Reshaping a minibinder against a Motiliproteus cupredoxin domain

The surface covered by our binder was a stretch of strand and loop on a cupredoxin domain-containing protein from Motiliproteus, where exposed backbone lay beside hydrophobic side chains and histidines. The binder, 74 residues long, laid a strand along that backbone and a helix alongside.

The target sequence: MGVKAGLTGLVLGLNLAVTGPVYAEAGHDDPTITWMPANIDWKKAETISILLEDNLFTPDDVVLTAGKPYKLVLTNVSDRHEHDLVDLAFFHSVVFQKLIIGGVEIDTPHAHSLLLEPNTSANLYLVPVKTGEYEVYCSVEGHRDDGMEGFFTIEAAE

The starting binder: SPALEEQQAVVKSLRRALESLPPPESEEEANRPKVRLRIGIPGDLSEEDREEVEEDLREFARNPRFRVEYEKAR

This is the structural model for those sequences.
Amino acid sequence: MGVKAGLTGLVLGLNLAVTGPVYAEAGHDDPTITWMPANIDWKKAETISILLEDNLFTPDDVVLTAGKPYKLVLTNVSDRHEHDLVDLAFFHSVVFQKLIIGGVEIDTPHAHSLLLEPNTSANLYLVPVKTGEYEVYCSVEGHRDDGMEGFFTIEAAE
Amino acid sequence: SPALEEQQAVVKSLRRALESLPPPESEEEANRPKVRLRIGIPGDLSEEDREEVEEDLREFARNPRFRVEYEKAR
Repeated sequence: MGVKAGLTGLVLGLNLAVTGPVYAEAGHDDPTITWMPANIDWKKAETISILLEDNLFTPDDVVLTAGKPYKLVLTNVSDRHEHDLVDLAFFHSVVFQKLIIGGVEIDTPHAHSLLLEPNTSANLYLVPVKTGEYEVYCSVEGHRDDGMEGFFTIEAAE
Repeated sequence: SPALEEQQAVVKSLRRALESLPPPESEEEANRPKVRLRIGIPGDLSEEDREEVEEDLREFARNPRFRVEYEKAR
């Protein structure tokens, strides 16, 4: 007895962030199994820029929509300190198309954290797939205690 | 397994990225990372498959300019 109301298959030709009983079978609840939704138009990706400063993120409150493509541009503007972006739950809530770090392209669907040397940037091409509110932080010693933390909120599309 | 195949594709992408690094222009640049990234290995891989992925990833943990580290138990 599925949750179908006779519309199955017509809307679900694509990967959806919220899937019904078809995905509720045993073994598919593994949080490390994520996949890129179909038919993503990267030319429509929204660009969000985040500065990593000594010792804060600017902005520190970011809202994303599940199923929508984004280009997150992280720029470490410090001349002196490395900074990172950390939160495993957030990184598991998105699927990456690619990352460009220091000008080098890396095609991985998953990451756990990235660290930026002084005056370095990274471009993250991602689609959020799990709704929620995620607290991110810099794990470099003392930086979080100084206030280097923020929130990514992933909202349902509809 | 789909999880192993996905991780093998990641390893291939990392090799391609490493091969794309331009030569360093100085001794200082040769010893500074261009890439510092941490990735996880899926926890639902068999021990045999996990060992295979970890072996493939070790080359990236040793490179002074392309440091991709992994976390063993996830």

Every structure here was computed, as was every verdict on whether binding rose, fell or held; nothing was measured. Each trial modified the current lead, initially the starting design. Mutated residues always belong to the binder, and the partners they touch belong to the target.

We began with S13→T in the helix, where serine rested against D107 and hydrogen-bonded to its backbone. Predicted binding deteriorated sharply. No reliable complex emerged, perhaps because threonine's extra methyl group crowded a close approach.

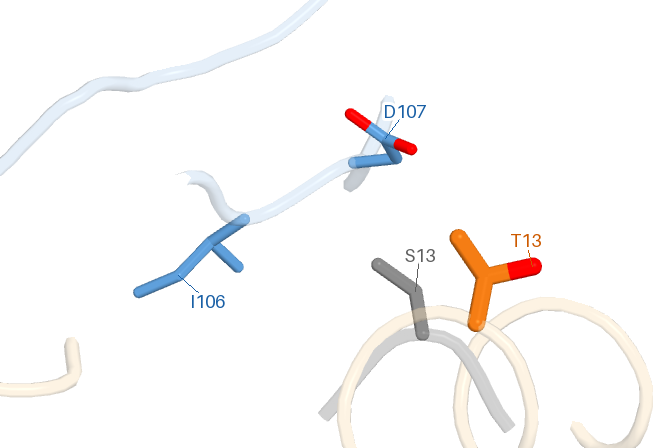
S13→T near target I106 and D107, with the old side chain gray, the new one orange and target residues blue. Dashes in these pictures mark polar contacts in a single prediction; only those that persist from model to model count as bonds in the text.

Next came L21→E/R32→K/E71→L. L21 grazed V104, R32 had no stable partner, and E71 brushed H112. By the calculation, the trio appeared to compromise binding badly. The binder could not be placed with confidence. A charge beside hydrophobic V104 was one possible culprit among the three.

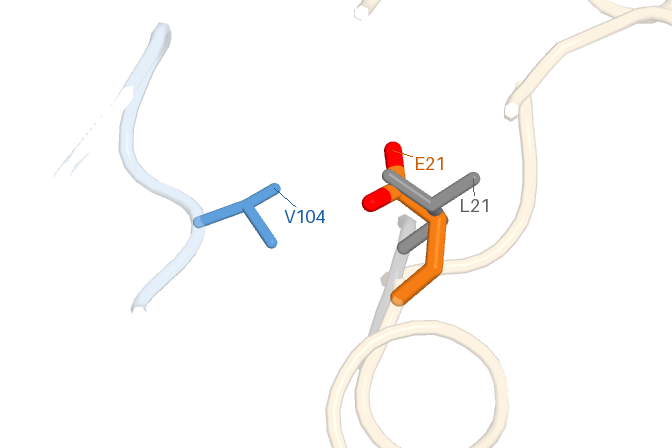
L21→E beside target V104.

G40→W put a large ring on the first strand, where glycine's backbone hydrogen-bonded to H112. When it came to this mutation, modelled binding got worse. There was no dependable pose, and I would infer that the site had little room for tryptophan.

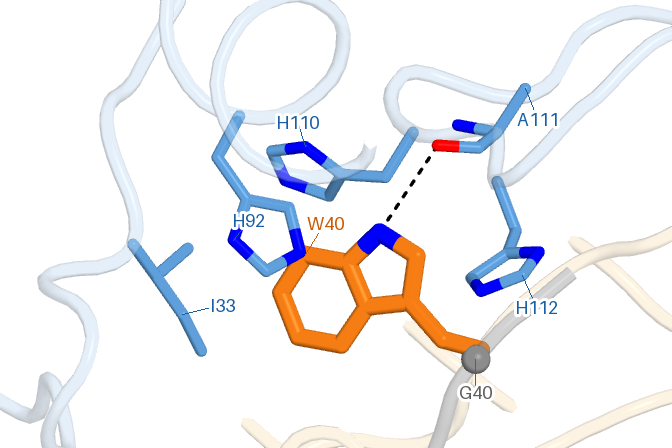
G40→W with target H92, H110 and H112.

R36→D reversed a charge on the same strand. Arginine formed salt bridges with E82 and E117, while packing against L115 and pairing with its backbone. With this mutation made, predicted binding went up, and the variant became the current lead. Aspartate kept both L115 interactions and lost the salt bridges. Binder A17 and E71 now leaned on V104 and H112, respectively, while binder V35 left V104. The salt bridges seemed dispensable, though the contacts did not clearly explain the gain.

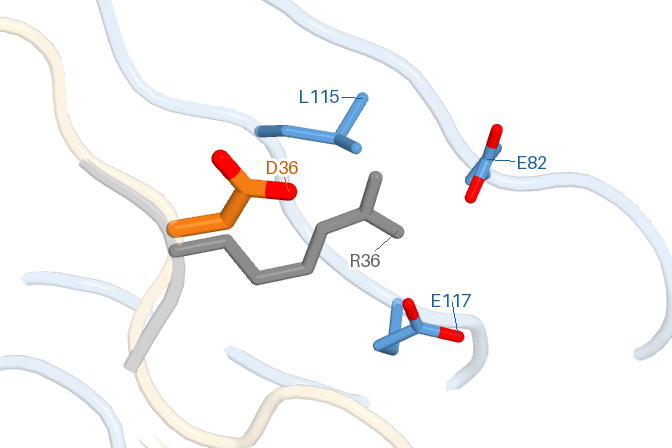
R36→D with target E82, L115 and E117.

In E6→Y/A17→L/V35→N, the original residues lay against P109, V104 and the I101/I106 pair, respectively. Compared with the current lead, this binder showed a large loss of predicted affinity. It docked differently: L17 reached L99, I101 and I106, N35 moved to D107 and T108, and Y6 made only glancing contacts. Added helix bulk and a polar strand residue may both have disturbed the fit.

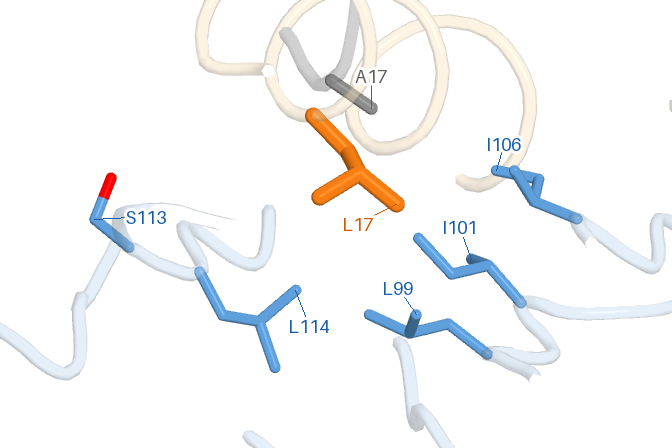
A17→L with target L99, I101 and I106.

Then came E6→G/K34→Q/L37→V. E6 sat on P109, K34 skimmed I101 and G102, and L37 nestled against I101 and I106. Applied to the current lead, the set strongly disfavored modelled binding. No convincing arrangement was found. Valine may have fallen short of the isoleucines, or glycine may have loosened the helix.

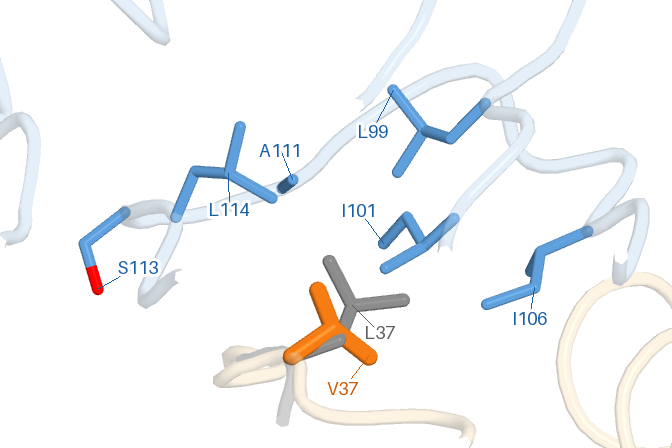
L37→V with target L99, I101 and I106.

Q7→A/D36→R/K72→E restored the arginine alongside two other mutations. Q7 had only brushed H110, D36 held L115, and K72 had no regular partner. Predicted binding improved, and all three were carried forward. R36 regained its salt bridges, A7 made no lasting contact, and E72 grazed H112. Binder R38, F66 and A73 gained packing on H112, I106 and H110, respectively. Since aspartate had earlier beaten arginine, the benefit probably involved the other two mutations.

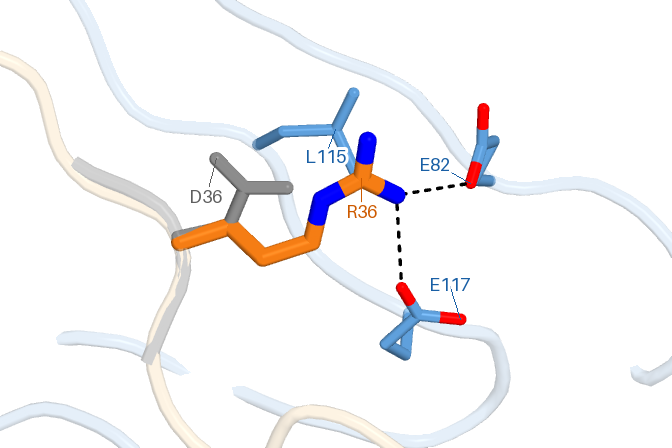
D36→R with target E82, L115 and E117.

S13→K/K34→R altered the serine bonded to D107 and the lysine skimming I101 and G102. In the model, the pair appeared to damage binding severely. No trustworthy pose resulted. Lysine might seem a natural partner for aspartate, but, as with threonine, size may have mattered more.

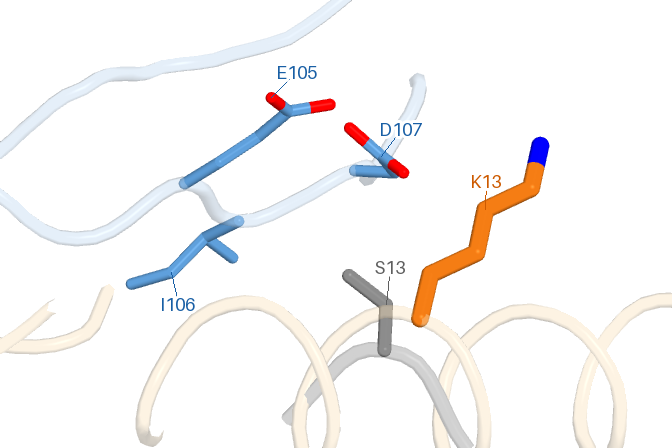
S13→K near target E105, I106 and D107.

A17→G/R36→Y replaced the alanine on V104 and the arginine contacting E82, L115 and E117. For this combination, computed binding got much worse. Tyrosine held L115 without the salt bridges, glycine scarcely reached V104, and binder R74 left H92. Because D36 had managed without those bridges, I suspect the glycine, although neither mutation was tested alone.

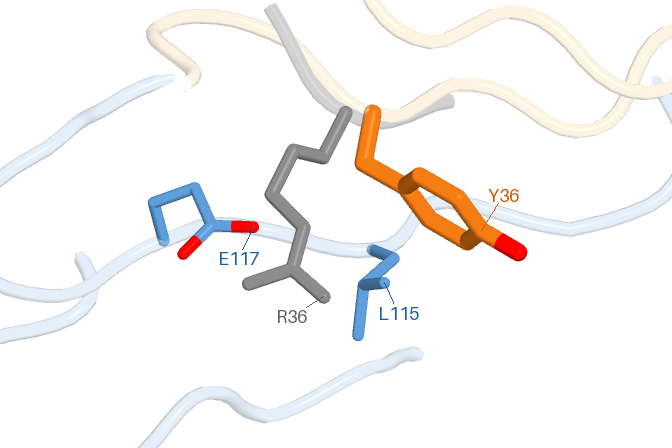
R36→Y with target L115 and E117.

S13→K/E71→H/A73→L combined the helix site on D107 with two sites on the second strand, where E71 now hydrogen-bonded to H112 and A73 lay against H110. With these in place, predicted binding went down steeply. The complex could not be modelled reliably, which fitted the earlier results at position 13 without proving it responsible.

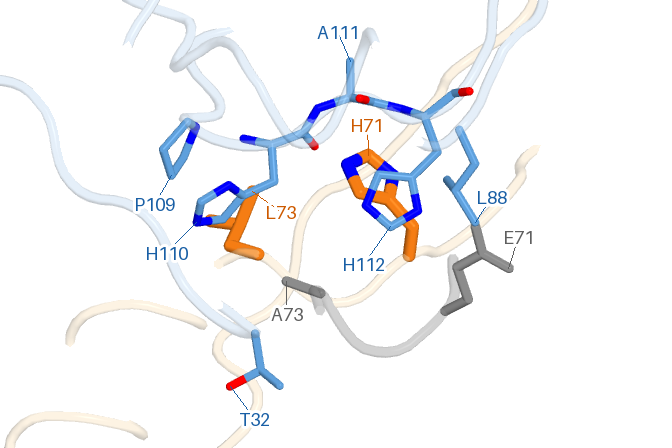
E71→H and A73→L with target T32, H110 and H112.

A73→F enlarged that alanine on H110 by itself. Against the current lead, the variant showed essentially no change in predicted affinity, and it was not kept. The ring reached I33, H92, H110 and H112, while binder R74 lost H92 and binder D44 approached the like-charged E25. Apparently there was room, but the extra packing brought no net benefit.

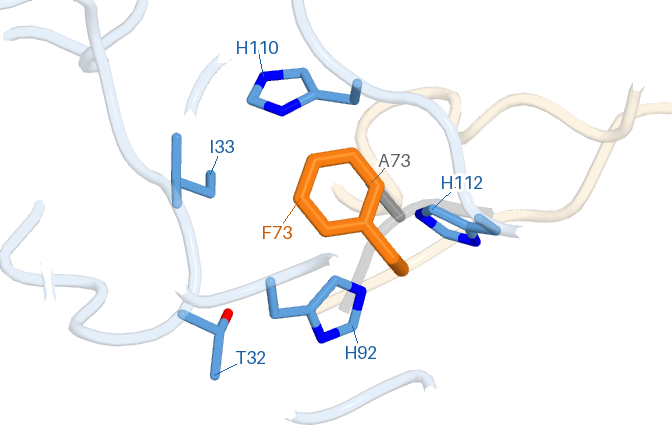
A73→F with target I33, H92, H110 and H112.

In P33→N/E71→D, the loop proline lightly touched E117, and the glutamate packed against and bonded to H112. Applied to the current lead, the pair heavily disfavored computed binding. The binder adopted another pose, with neither new residue holding a partner. Aspartate may have been too short, or the loop may have needed proline's rigidity.

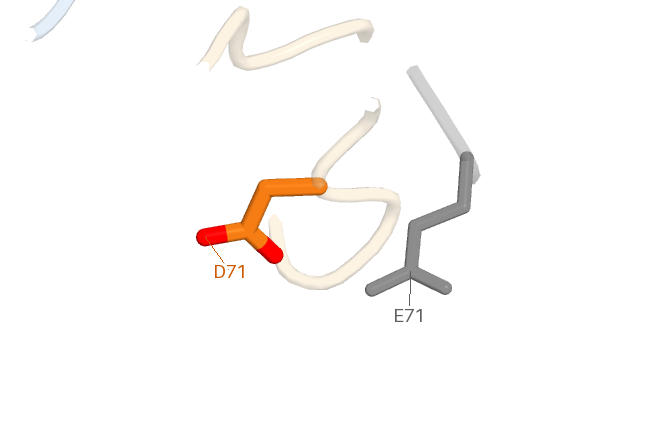
E71→D, with no target residue near enough to be drawn.

R38→T/A73→Q changed one residue on each strand. R38 paired with the backbone of H112 and S113, packed on the former and hydrogen-bonded to the latter; A73 touched H110. Predicted binding improved, giving a new current lead. Threonine, which suits strands, preserved all of arginine's contacts. Glutamine packed against T32 and H110 and hydrogen-bonded to H110 and H112, while binder K34 settled on G102. The new hydrogen bonds plausibly helped, though threonine may have contributed too.

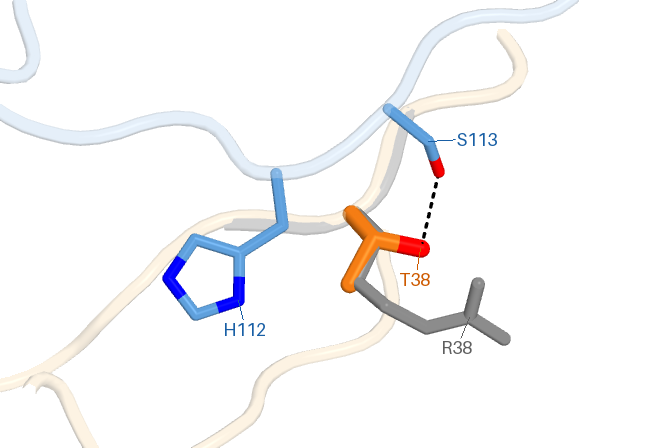
R38→T with target H112 and S113.

E6→L/L21→V/F66→N replaced residues resting on P109, V104 and I106, respectively. According to the prediction, this appeared to weaken binding greatly. No pose was credible. Shrinking two hydrophobic side chains, one into a polar amide, may have uncovered the target's hydrophobic patch.

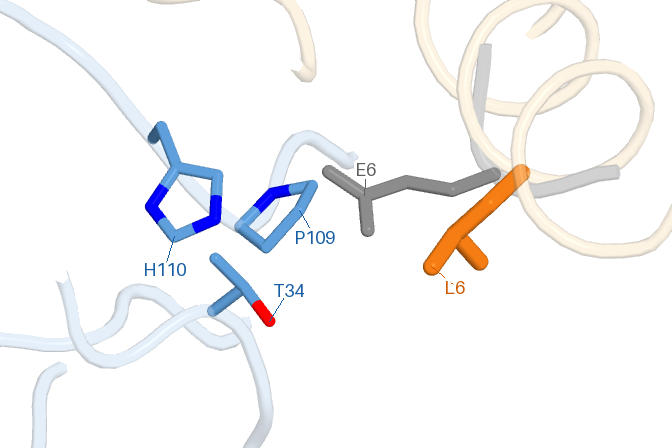
E6→L with target T34, P109 and H110.

Q73→L exchanged the glutamine contacting T32, H110 and H112 for a nonpolar residue of similar size. Here, modelled binding got worse. Leucine retained only the packing on H110, and binder K34 lost G102. This single mutation suggested that glutamine's hydrogen bonds mattered, consistent with phenylalanine's lack of benefit.

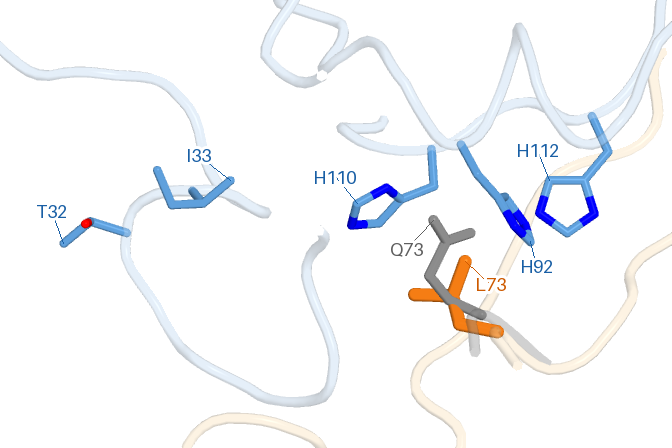
Q73→L with target T32, H110 and H112.

In K34→H/I39→L/E71→N, lysine lay on G102, isoleucine lightly touched T108 and H110 through H112, and glutamate bonded to H112. With all three made, predicted binding went down. H34 bonded to the backbone of G102, L39 packed on T108, and N71 still bonded to H112. However, binder A17 and L21 both left V104, which may have outweighed the new contacts.

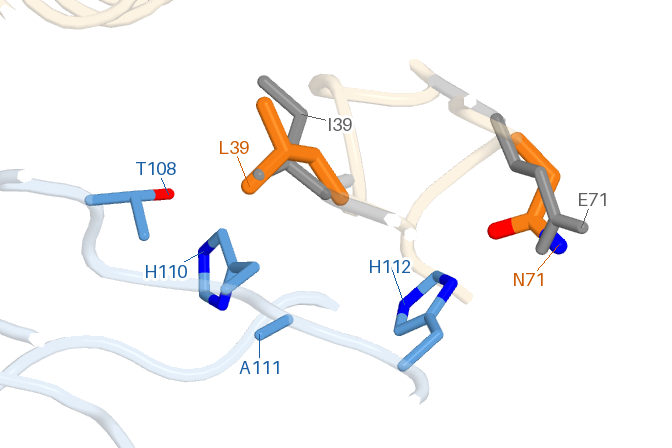
I39→L and E71→N with target T108, H110 and H112.

V35→S put a hydroxyl where the first strand pressed against I101. Relative to the current lead, this binder showed a large drop in expected affinity. The pose shifted, with serine lying against L116 and bonding to T120 and the backbone of E117. Binder A17 lost V104, and binder G40 lost its backbone pairing with H110. Valine had probably helped hold the strand in position.

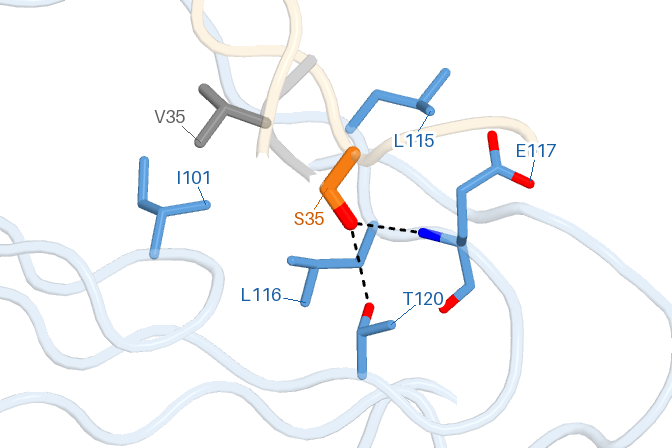
V35→S with target I101, L116, E117 and T120.

R32→K/I39→P changed an arginine now salt-bridged to E117 and the isoleucine grazing T108 and H110 through H112. Applied to the current lead, these strongly disfavored predicted binding. Lysine held no partner, proline only skimmed H110 and A111, and binder A17 and L21 lost V104. Proline, lacking a backbone amide hydrogen, may have distorted the strand, though the lost salt bridge could also have counted.

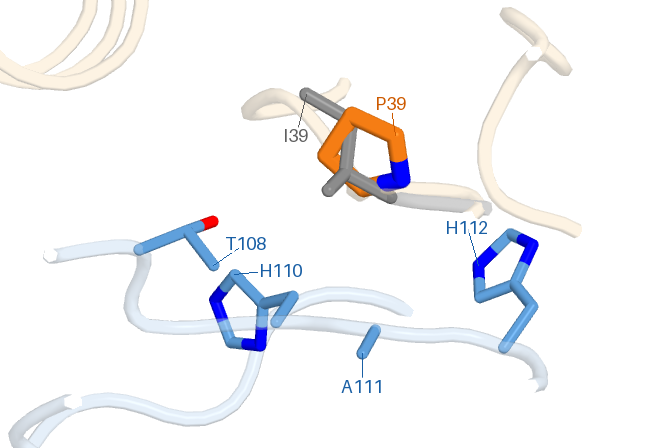
I39→P with target T108, H110, A111 and H112.

The best design overall therefore carried Q7→A/R38→T/K72→E/A73→Q. It had a confidently modelled interface and was predicted to bind far better than the start.

The final binder: SPALEEAQAVVKSLRRALESLPPPESEEEANRPKVRLTIGIPGDLSEEDREEVEEDLREFARNPRFRVEYEEQR

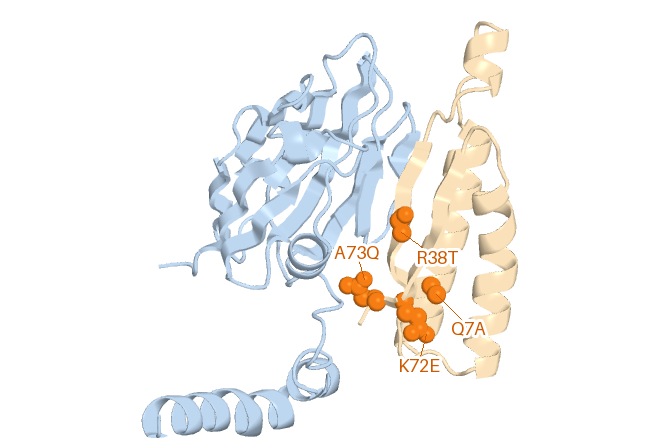
The final complex, with the target pale blue, the binder pale orange and side chains differing from the start as orange spheres.

So what did this target want? The predictions favored a binder strand pairing with the target's backbone at H110, H112, S113 and L115, through binder G40, T38 and R36, with the salt bridges at position 36 apparently optional. They favored hydrophobic cover for target I101, V104 and I106, supplied by binder L14, A17, L21, V35, L37 and F66. Near target H110 and H112, they favored polar side chains with reach, namely binder Q73 and E71, and against target D107, the small S13.

Single mutations argued against threonine at binder position 13, tryptophan at 40, serine at 35 and leucine in place of Q73. Less certainly, since they came in combinations, the predictions also discouraged proline within the pairing strand and any thinning of the hydrophobic cover.